# A two-helix minibinder against the protease Prp

The starting design is a 66-residue minibinder with a short N-terminal loop and two helices, which lie against the ribosomal processing cysteine protease Prp from Eubacteriales. All structures here are computed, and every verdict on binding comes from a prediction about the interface, not from an experiment.

Target sequence: MIKITIYRNADKQYVRLHCIGHAGFARAGEDIVCAGVSALVINTLNAMEKLTDETFEADTDQTSGLIDVRFQTPVRHDGKLLLDTLVLGLQDIQNQYGTDYSLLTFKEV

Starting binder: HNRISPQQMYDLFVGLLEDMLSIRAEREREKAENGPTPRVLEDLEILEAMIAVQEVYVEDAKAALN

Backbone model:
């Protein structure tokens, strides 16, 4: 299972993305969906880096599957579109397959 | 760290590819031991598509390294 926490400020602007776990921690039968979730997250980060001017710190750990991204300023229009798209995809996967594969949580900071 | 580095992106893409390759190896072993069930064949087809795409991302990320 992969746990994704999306942090937003009081104005609903994205400020942090925290992700833990990867397909290697999944049970047999859940592993392909977990790999797909990881691909959505990692590909979104790549798009943010290549297509936007967002500045962020990123901590990663391959053993635990940690990806912890903290934006230096609240995410602006283009970055927001990318993250909104990620959220839609993650919500659709959770709705389709339940929380055994991925868990998306929102927190206000 | 003010941003994710080219090396961090490369490592993330490689790690994801390694996960997909490991899942494929497990399914190939299941096929060899228990036969080519519809579920196993469908899983392998999905994995081949995912791996093909991920290999492109790994190659692109590798090119961004100096």
């Amino acid at each position: 299972m992969i746990k994704i926490t999306i942090y937003r400020n009081a104005d609903k602007q994205y400020v942090r993305l925290h992700c833990i776990g990867h397909a290697g921690f999944a049970r047999a039968g859940e592993d392909i969906v977990c790999a797909g979730v990881s691909a959505l997250v990692i590909n979104t980060l790549n798009a943010m880096e290549k297509l936007t001017d967002e500045t962020f710190e990123a901590d990663t750990d391959q053993t635990s599957g940690l990806i912890d991204v903290r934006f230096q300023t609240p995410v602006r229009h283009d970055g927001k579109l990318l993250l909104d798209t990620l959220v839609l995809g993650l919500q659709d996967i959770q709705n389709q397959y339940g929380t055994d594969y991925s868990l998306l949580t929102f927190k206000e900071v | 760290h003010n941003r994710i580095s080219p090396q961090q992106m490369y490592d993330l893409f490689v790690g994801l590819l390694e996960d997909m390759l490991s899942i494929r190896a497990e399914r190939e072993r299941e096929k060899a031991e228990n036969g080519p069930t519809p579920r196993v064949l469908e899983d392998l087809e999905i994995l081949e598509a995912m791996i093909a795409v991920q290999e492109v991302y790994v190659e692109d990320a590798k090119a961004a390294l100096n």

The binder's loop forms backbone hydrogen bonds with Phe56, on a target strand. In the binder's first helix, Leu12, Phe13 and Leu16 cover a largely nonpolar target surface around Ile42, while Arg27 pairs with the target's Asp31. The second helix rests against the target's Ile32, Ala35 and Asn43 and forms a salt bridge with its Lys50.

Each trial makes one or more substitutions in the baseline, the best design up to that point.

## The faces of the two helices

Trial 1. Ile46Leu in the binder is predicted to weaken binding to the target. Ile46, in the second helix, only grazes the target's Ile32, yet with leucine the binder cannot be placed confidently. So light a contact does not explain the loss, and isoleucine stays.

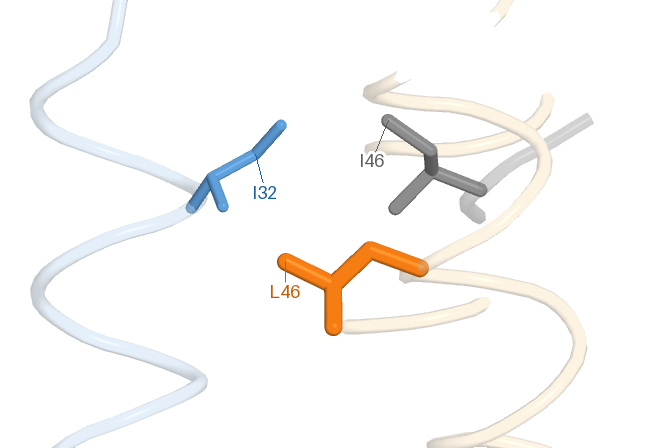
Ile46Leu beside the target's Ile32, with the old side chain in gray, the new one in orange and target residues in blue. The close-ups each come from a single predicted structure, whose polar contacts are dashed; the text goes by what most predictions agree on, which may be fewer bonds.

Trial 2. With Asp11Gln, the binder is expected to bind about as tightly. Asp11, in the first helix, hydrogen-bonds through its backbone to the target's Gln62, whereas the neutral glutamine just brushes that residue. Neither the bond nor the charge seems essential in this design. A tie leaves the baseline unchanged.

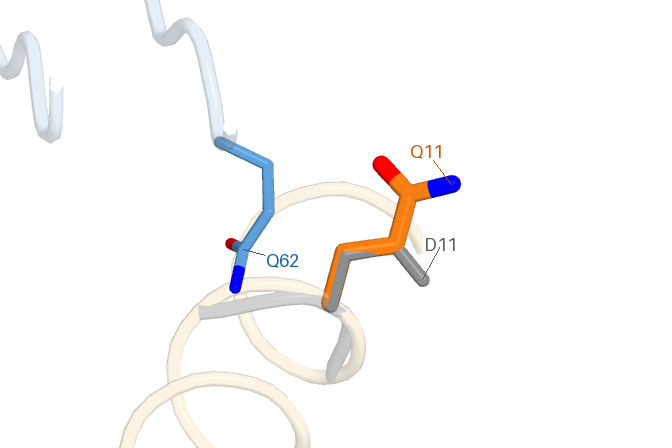
Asp11Gln beside the target's Gln62.

Trial 3. Against the baseline, Asp43Gln likely loses on predicted binding. Asp43, in the second helix, lies against the target's Ile32, and the glutamine variant has no reliable placement. Glutamine is both longer and uncharged, so this trial alone cannot say which difference matters. Aspartate is retained.

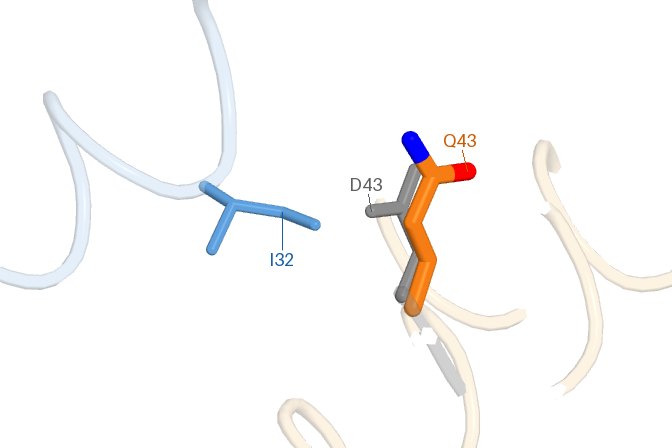
Asp43Gln near the target's Ile32, with the variant laid onto the baseline's pose.

Trial 4. If Leu12Arg is applied to the binder, computed binding goes down. Leu12 nestles among the target's Ile42, Thr60 and Ile67, where the first helix meets both a helix and strands of the target. With arginine, the docking becomes uncertain. Burying a long, charged side chain in this mostly nonpolar pocket is probably costly, and the substitution is dropped.

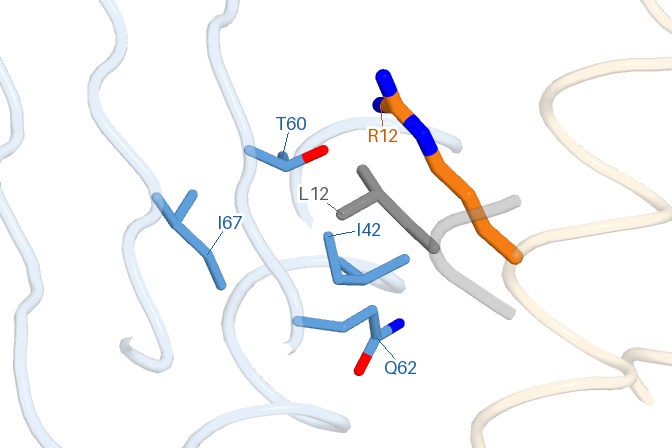
Leu12Arg among the target's Ile42, Thr60, Gln62 and Ile67.

Trial 5. The predicted effect of Lys62Arg on binding is roughly neutral. At this position in the binder's second helix, neither side chain makes a lasting contact with the target. Exchanging one positive residue for another away from the interface plausibly changes little, and the baseline keeps lysine.

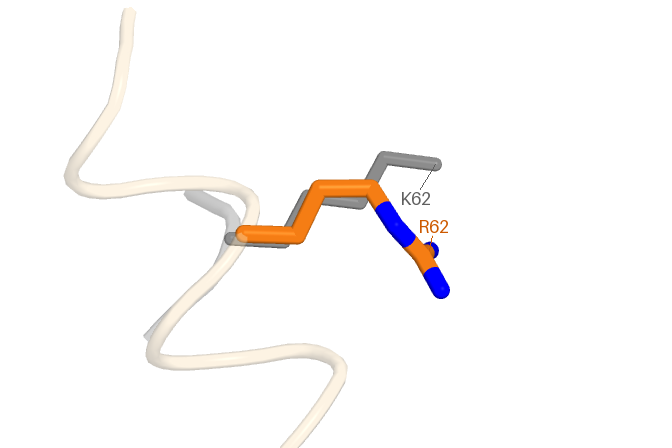
Lys62Arg, with no target residue close enough to be drawn.

## The N-terminal loop and the ends of the helices

Trial 6. Asn2Ser, Arg3Gly and Ala64Asp together are estimated to boost binding greatly. In the binder's loop, Asn2 has a backbone-to-backbone hydrogen bond with the target's Phe56 and another bond to its Gln72; Ser2 instead bonds to the Phe56 backbone alone. Gly3 preserves the backbone pairing with Phe56 but gives up Arg3's salt bridge to the target's Glu49. At the end of the second helix, Ala64 has no lasting contact, while Asp64 forms a salt bridge with the target's Lys50.

Smaller residues may let the loop settle against the strand, and the new charge pair may secure the helix, but the credit cannot be divided. All three substitutions enter the baseline.

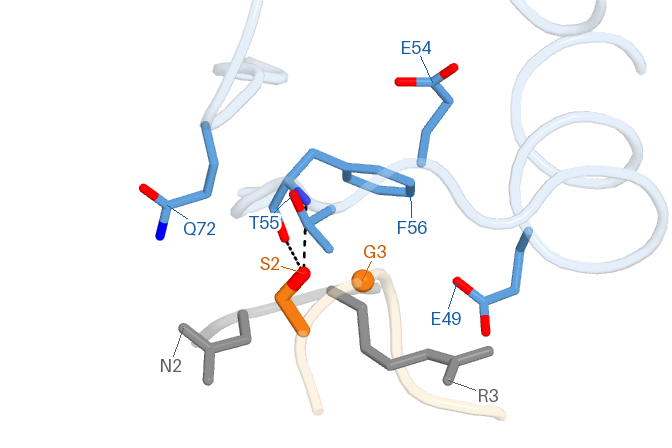
Arg3Gly and Asn2Ser near the target's Glu49, Glu54, Thr55, Phe56 and Gln72.

Trial 7. Arg27Lys in the binder is predicted to weaken binding severely. Arg27, toward the end of the first helix, forms a salt bridge with the target's Asp31. The variant docks differently, with Lys27 just grazing the target's Leu81. Since the charge is conserved, arginine's reach and its forked, hydrogen-bonding tip may be what holds this end in place. Arg27 stays.

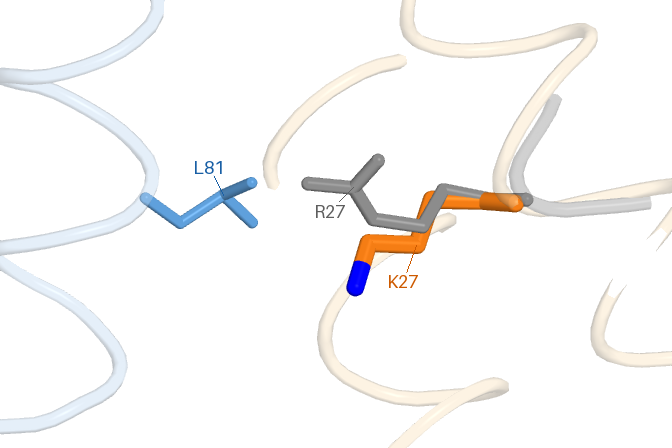
Arg27Lys near the target's Leu81, with the baseline binder laid onto the variant's pose.

## Helix packing and the strand edge

Trial 8. With Gln8Ile, Phe13Met and Ile46Pro, the binder is expected to bind far less tightly. In the baseline, Gln8 hydrogen-bonds to the backbone of the target's Ala58, Phe13 covers its Ile42 and Asn46, and Ile46 skims its Ile32. The variant yields no trustworthy complex. Isoleucine cannot make glutamine's side-chain bond, and proline tends to break helices, but no single cause is isolated. All three are discarded.

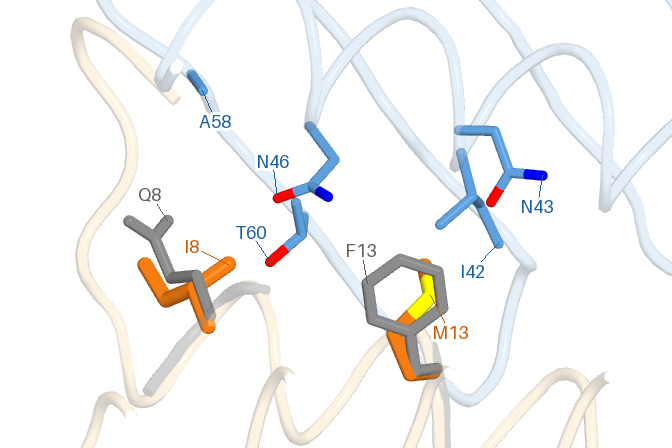
Phe13Met and Gln8Ile near the target's Ile42, Asn43, Asn46, Ala58 and Thr60, with the variant laid onto the baseline's pose.

Trial 9. Against the current baseline, Ile46Leu likely loses on predicted binding, and by a wide margin. The binder shifts, and Leu46 meets the target's Leu51, Asp78 and Leu81, away from the Ile32 that isoleucine brushes. The binder's Met50 leaves Ile32, and its Asp60 loses the salt bridge to the target's Lys50. The new packing does not appear to compensate. Leucine has now fared worse in two backgrounds, suggesting that isoleucine's shape helps position the helix, and it is again retained.

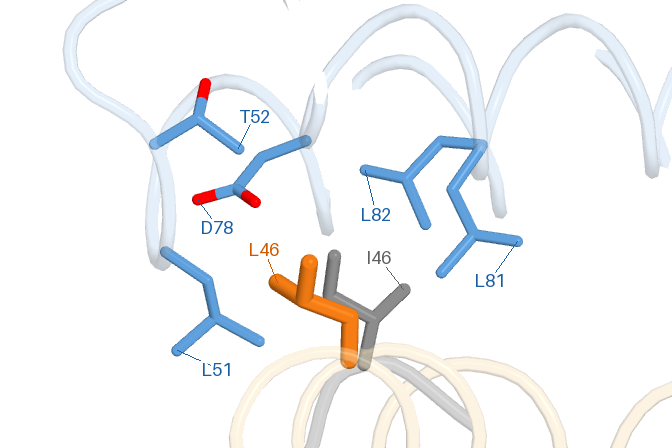
Ile46Leu near the target's Leu51, Thr52, Asp78, Leu81 and Leu82, with the baseline binder laid onto the variant's pose.

Trial 10. If Ser2Gly is applied to the binder, modelled binding falls steeply. Ser2 hydrogen-bonds to the backbone of the target's Phe56, and without it no confident arrangement emerges. Losing the hydroxyl and placing two glycines in a row may leave the loop too floppy to pair with the strand. Serine stays.

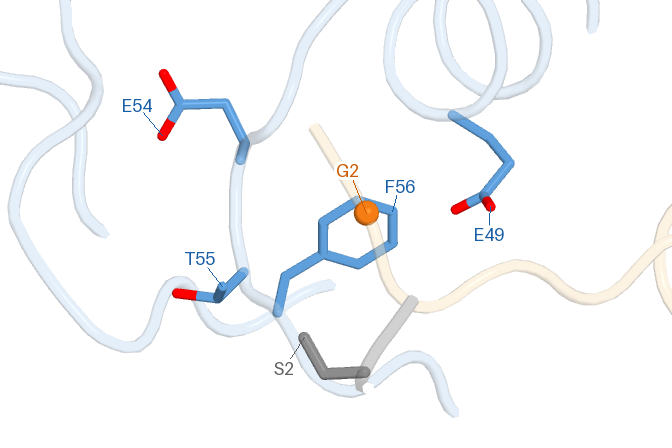
Ser2Gly near the target's Glu49, Glu54, Thr55 and Phe56, with the variant laid onto the baseline's pose.

Trial 11. The predicted effect of Ser2Asn, Gly3Asp and Leu12Phe on binding is strongly negative. These substitutions alter both loop residues that bond to the target's Phe56, along with the leucine seated among its Ile42, Thr60 and Ile67. The variant cannot be docked with confidence. Phenylalanine may crowd that pocket, though the loop changes could also be responsible. None is kept.

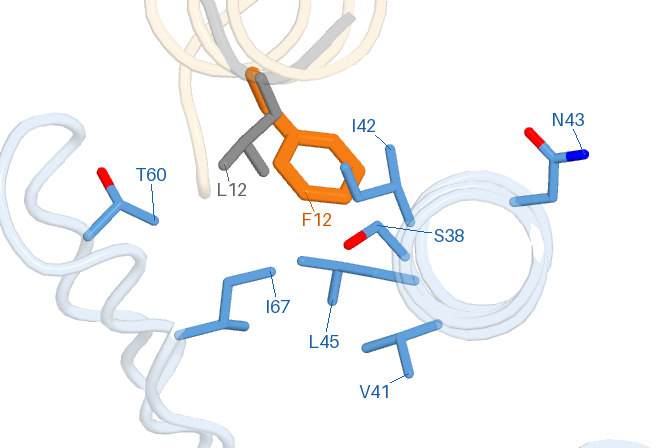
Leu12Phe among the target's Ser38, Val41, Ile42, Asn43, Leu45, Thr60 and Ile67, with the variant laid onto the baseline's pose.

## Along the first helix

Trial 12. Asp11Glu is estimated to diminish binding sharply. In this baseline, Asp11 makes only glancing contact with the target's Gln62, yet glutamate leaves the binder's placement unresolved. The contacts offer no explanation, and length alone is unconvincing because the similarly sized glutamine tied in the starting design. Asp11 remains.

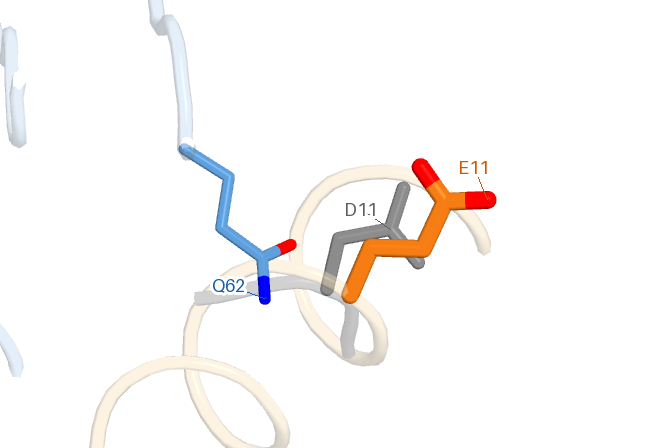
Asp11Glu beside the target's Gln62, with the variant laid onto the baseline's pose.

Trial 13. Asp19Glu in the binder is predicted to strengthen binding to the target. Asp19 hydrogen-bonds to the target's His22 and lies against both His22 and Ala23. Glu19 keeps the bond and packing with His22 and adds a hydrogen bond to the Ala23 backbone, probably thanks to its extra methylene. The gain comes even though the binder's Asp60 loses its salt bridge to the target's Lys50. Glu19 joins the baseline.

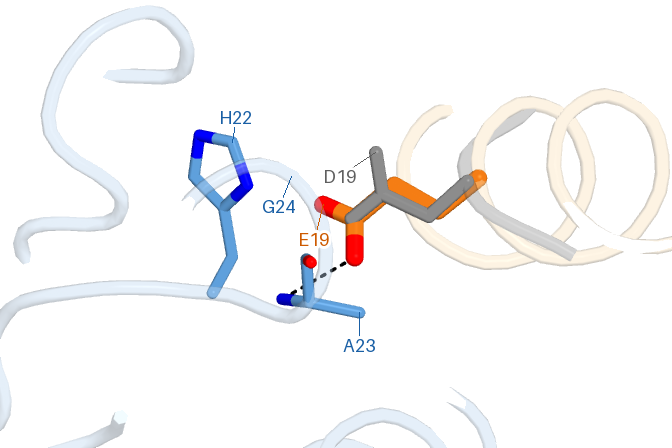
Asp19Glu beside the target's His22, Ala23 and Gly24.

Trial 14. With Phe13Arg, the binder is expected to bind more tightly. Phe13 touches the target's Ile42 and Asn46, while Arg13 holds on to Ile42 alone. The binder's Met9 also gains contact with Ile42, and its Ile4 comes away from the target's Ala58. No new salt bridge accounts for the improvement. Arginine's nonpolar stem may cover Ile42 while its charged tip stays in water, an option it may lack at position 12. Arg13 is carried forward.

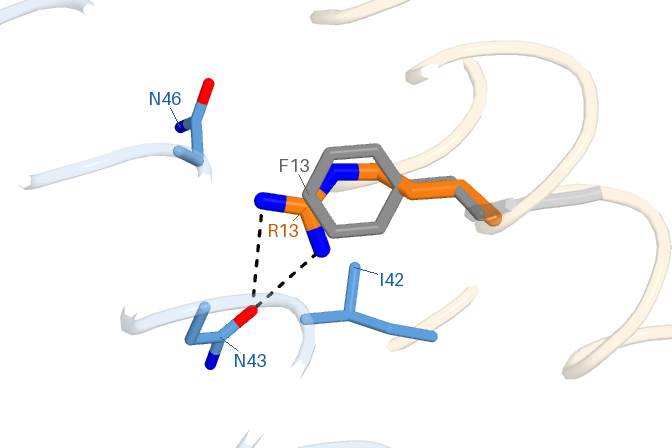
Phe13Arg beside the target's Ile42, Asn43 and Asn46.

Trial 15. Against the baseline, Met20His likely loses on predicted binding. Both side chains lie against the target's Ala35, and the variant even gains packing between the binder's Glu19 and the target's Ala23. The loss may therefore reflect the quality of the fit, since a rigid, polar ring would suit this small nonpolar patch less than flexible methionine. Met20 stays.

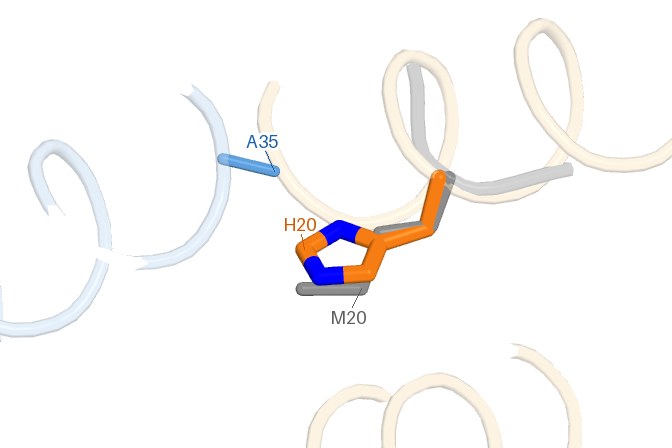
Met20His against the target's Ala35.

## Around the target's Ile32 and Glu49

Trial 16. If Asp43Glu is applied to the binder, computed binding stays about flat. Glutamate rests on the target's Ile32 just as aspartate does. Set beside the loss with glutamine, this suggests that negative charge matters more than length here, although the backgrounds differ and no charged partner is evident. The baseline keeps Asp43.

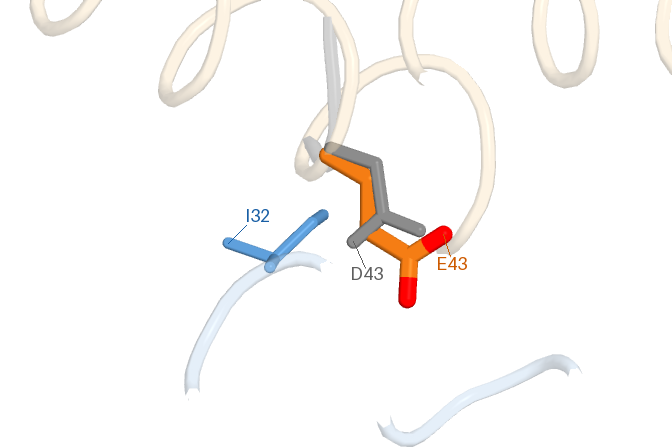
Asp43Glu against the target's Ile32.

Trial 17. The predicted effect of Gly3Asp on binding is negative. Asp3 retains glycine's backbone pairing with the target's Phe56, but brings its carboxylate up against the target's Glu49. The binder's Ser2 loses its hydrogen bond to Phe56, and its Ile4 loses a backbone bond to Glu49. Repulsion between the two acids plausibly unsettles the loop, and glycine is retained.

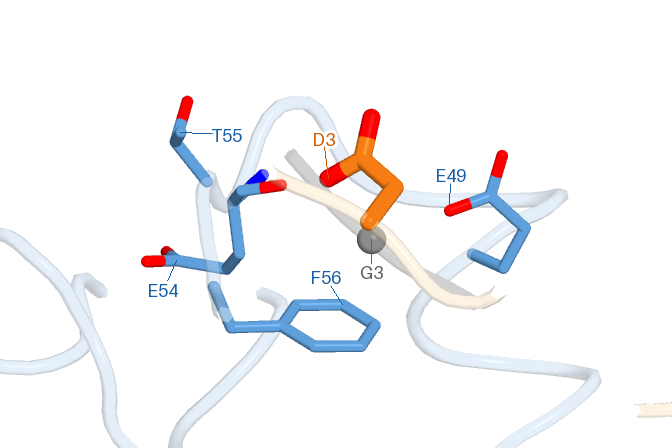
Gly3Asp near the target's Glu49, Glu54, Thr55 and Phe56.

## The whole interface

The best design is the one from trial 14, carrying Asn2Ser, Arg3Gly, Phe13Arg, Asp19Glu and Ala64Asp. It is predicted to bind far better than the starting design, and its interface is modelled with confidence.

Final binder: HSGISPQQMYDLRVGLLEEMLSIRAEREREKAENGPTPRVLEDLEILEAMIAVQEVYVEDAKADLN

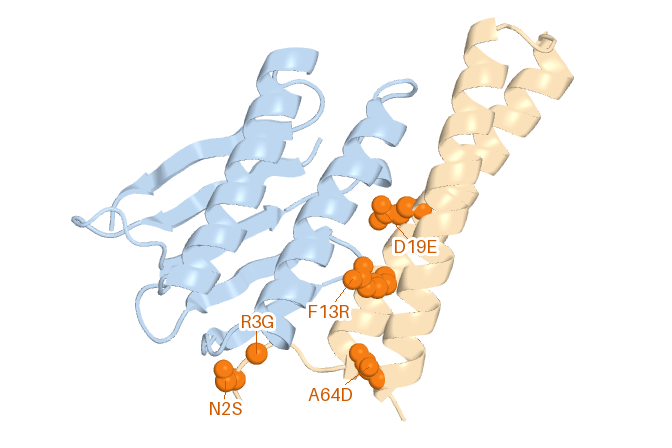
The final complex, with the target in pale blue, the binder in pale orange and the side chains that differ from the start as orange spheres.

The predictions favor a nonpolar center on the first helix: Leu12 in the pocket formed by the target's Ile42, Thr60 and Ile67, flanked by the binder's Met9 and Leu16, with Met20 on the target's Ala35. The binder's Leu47 and Met50 extend this cover to the target's Ile32, although neither they nor Met9 and Leu16 were varied. Binder position 13 does better with arginine than with phenylalanine.

Around that center, the models favor Ser2 and Gly3 along the target's Phe56 backbone, Arg27 paired with its Asp31, and Glu19 beside its His22, though Glu19 shows only packing in the final model. Asp64 pairs with the target's Lys50, but its benefit is not isolated. Binder position 43 appears to prefer an acid of either length.

The predictions argue against arginine in the Leu12 pocket, histidine at binder position 20, glycine at position 2 and an acid at position 3 facing the target's Glu49. They also warn against assuming that a conservative substitution is safe, since Arg27Lys, Ile46Leu and Asp11Glu can each cost a great deal of predicted binding.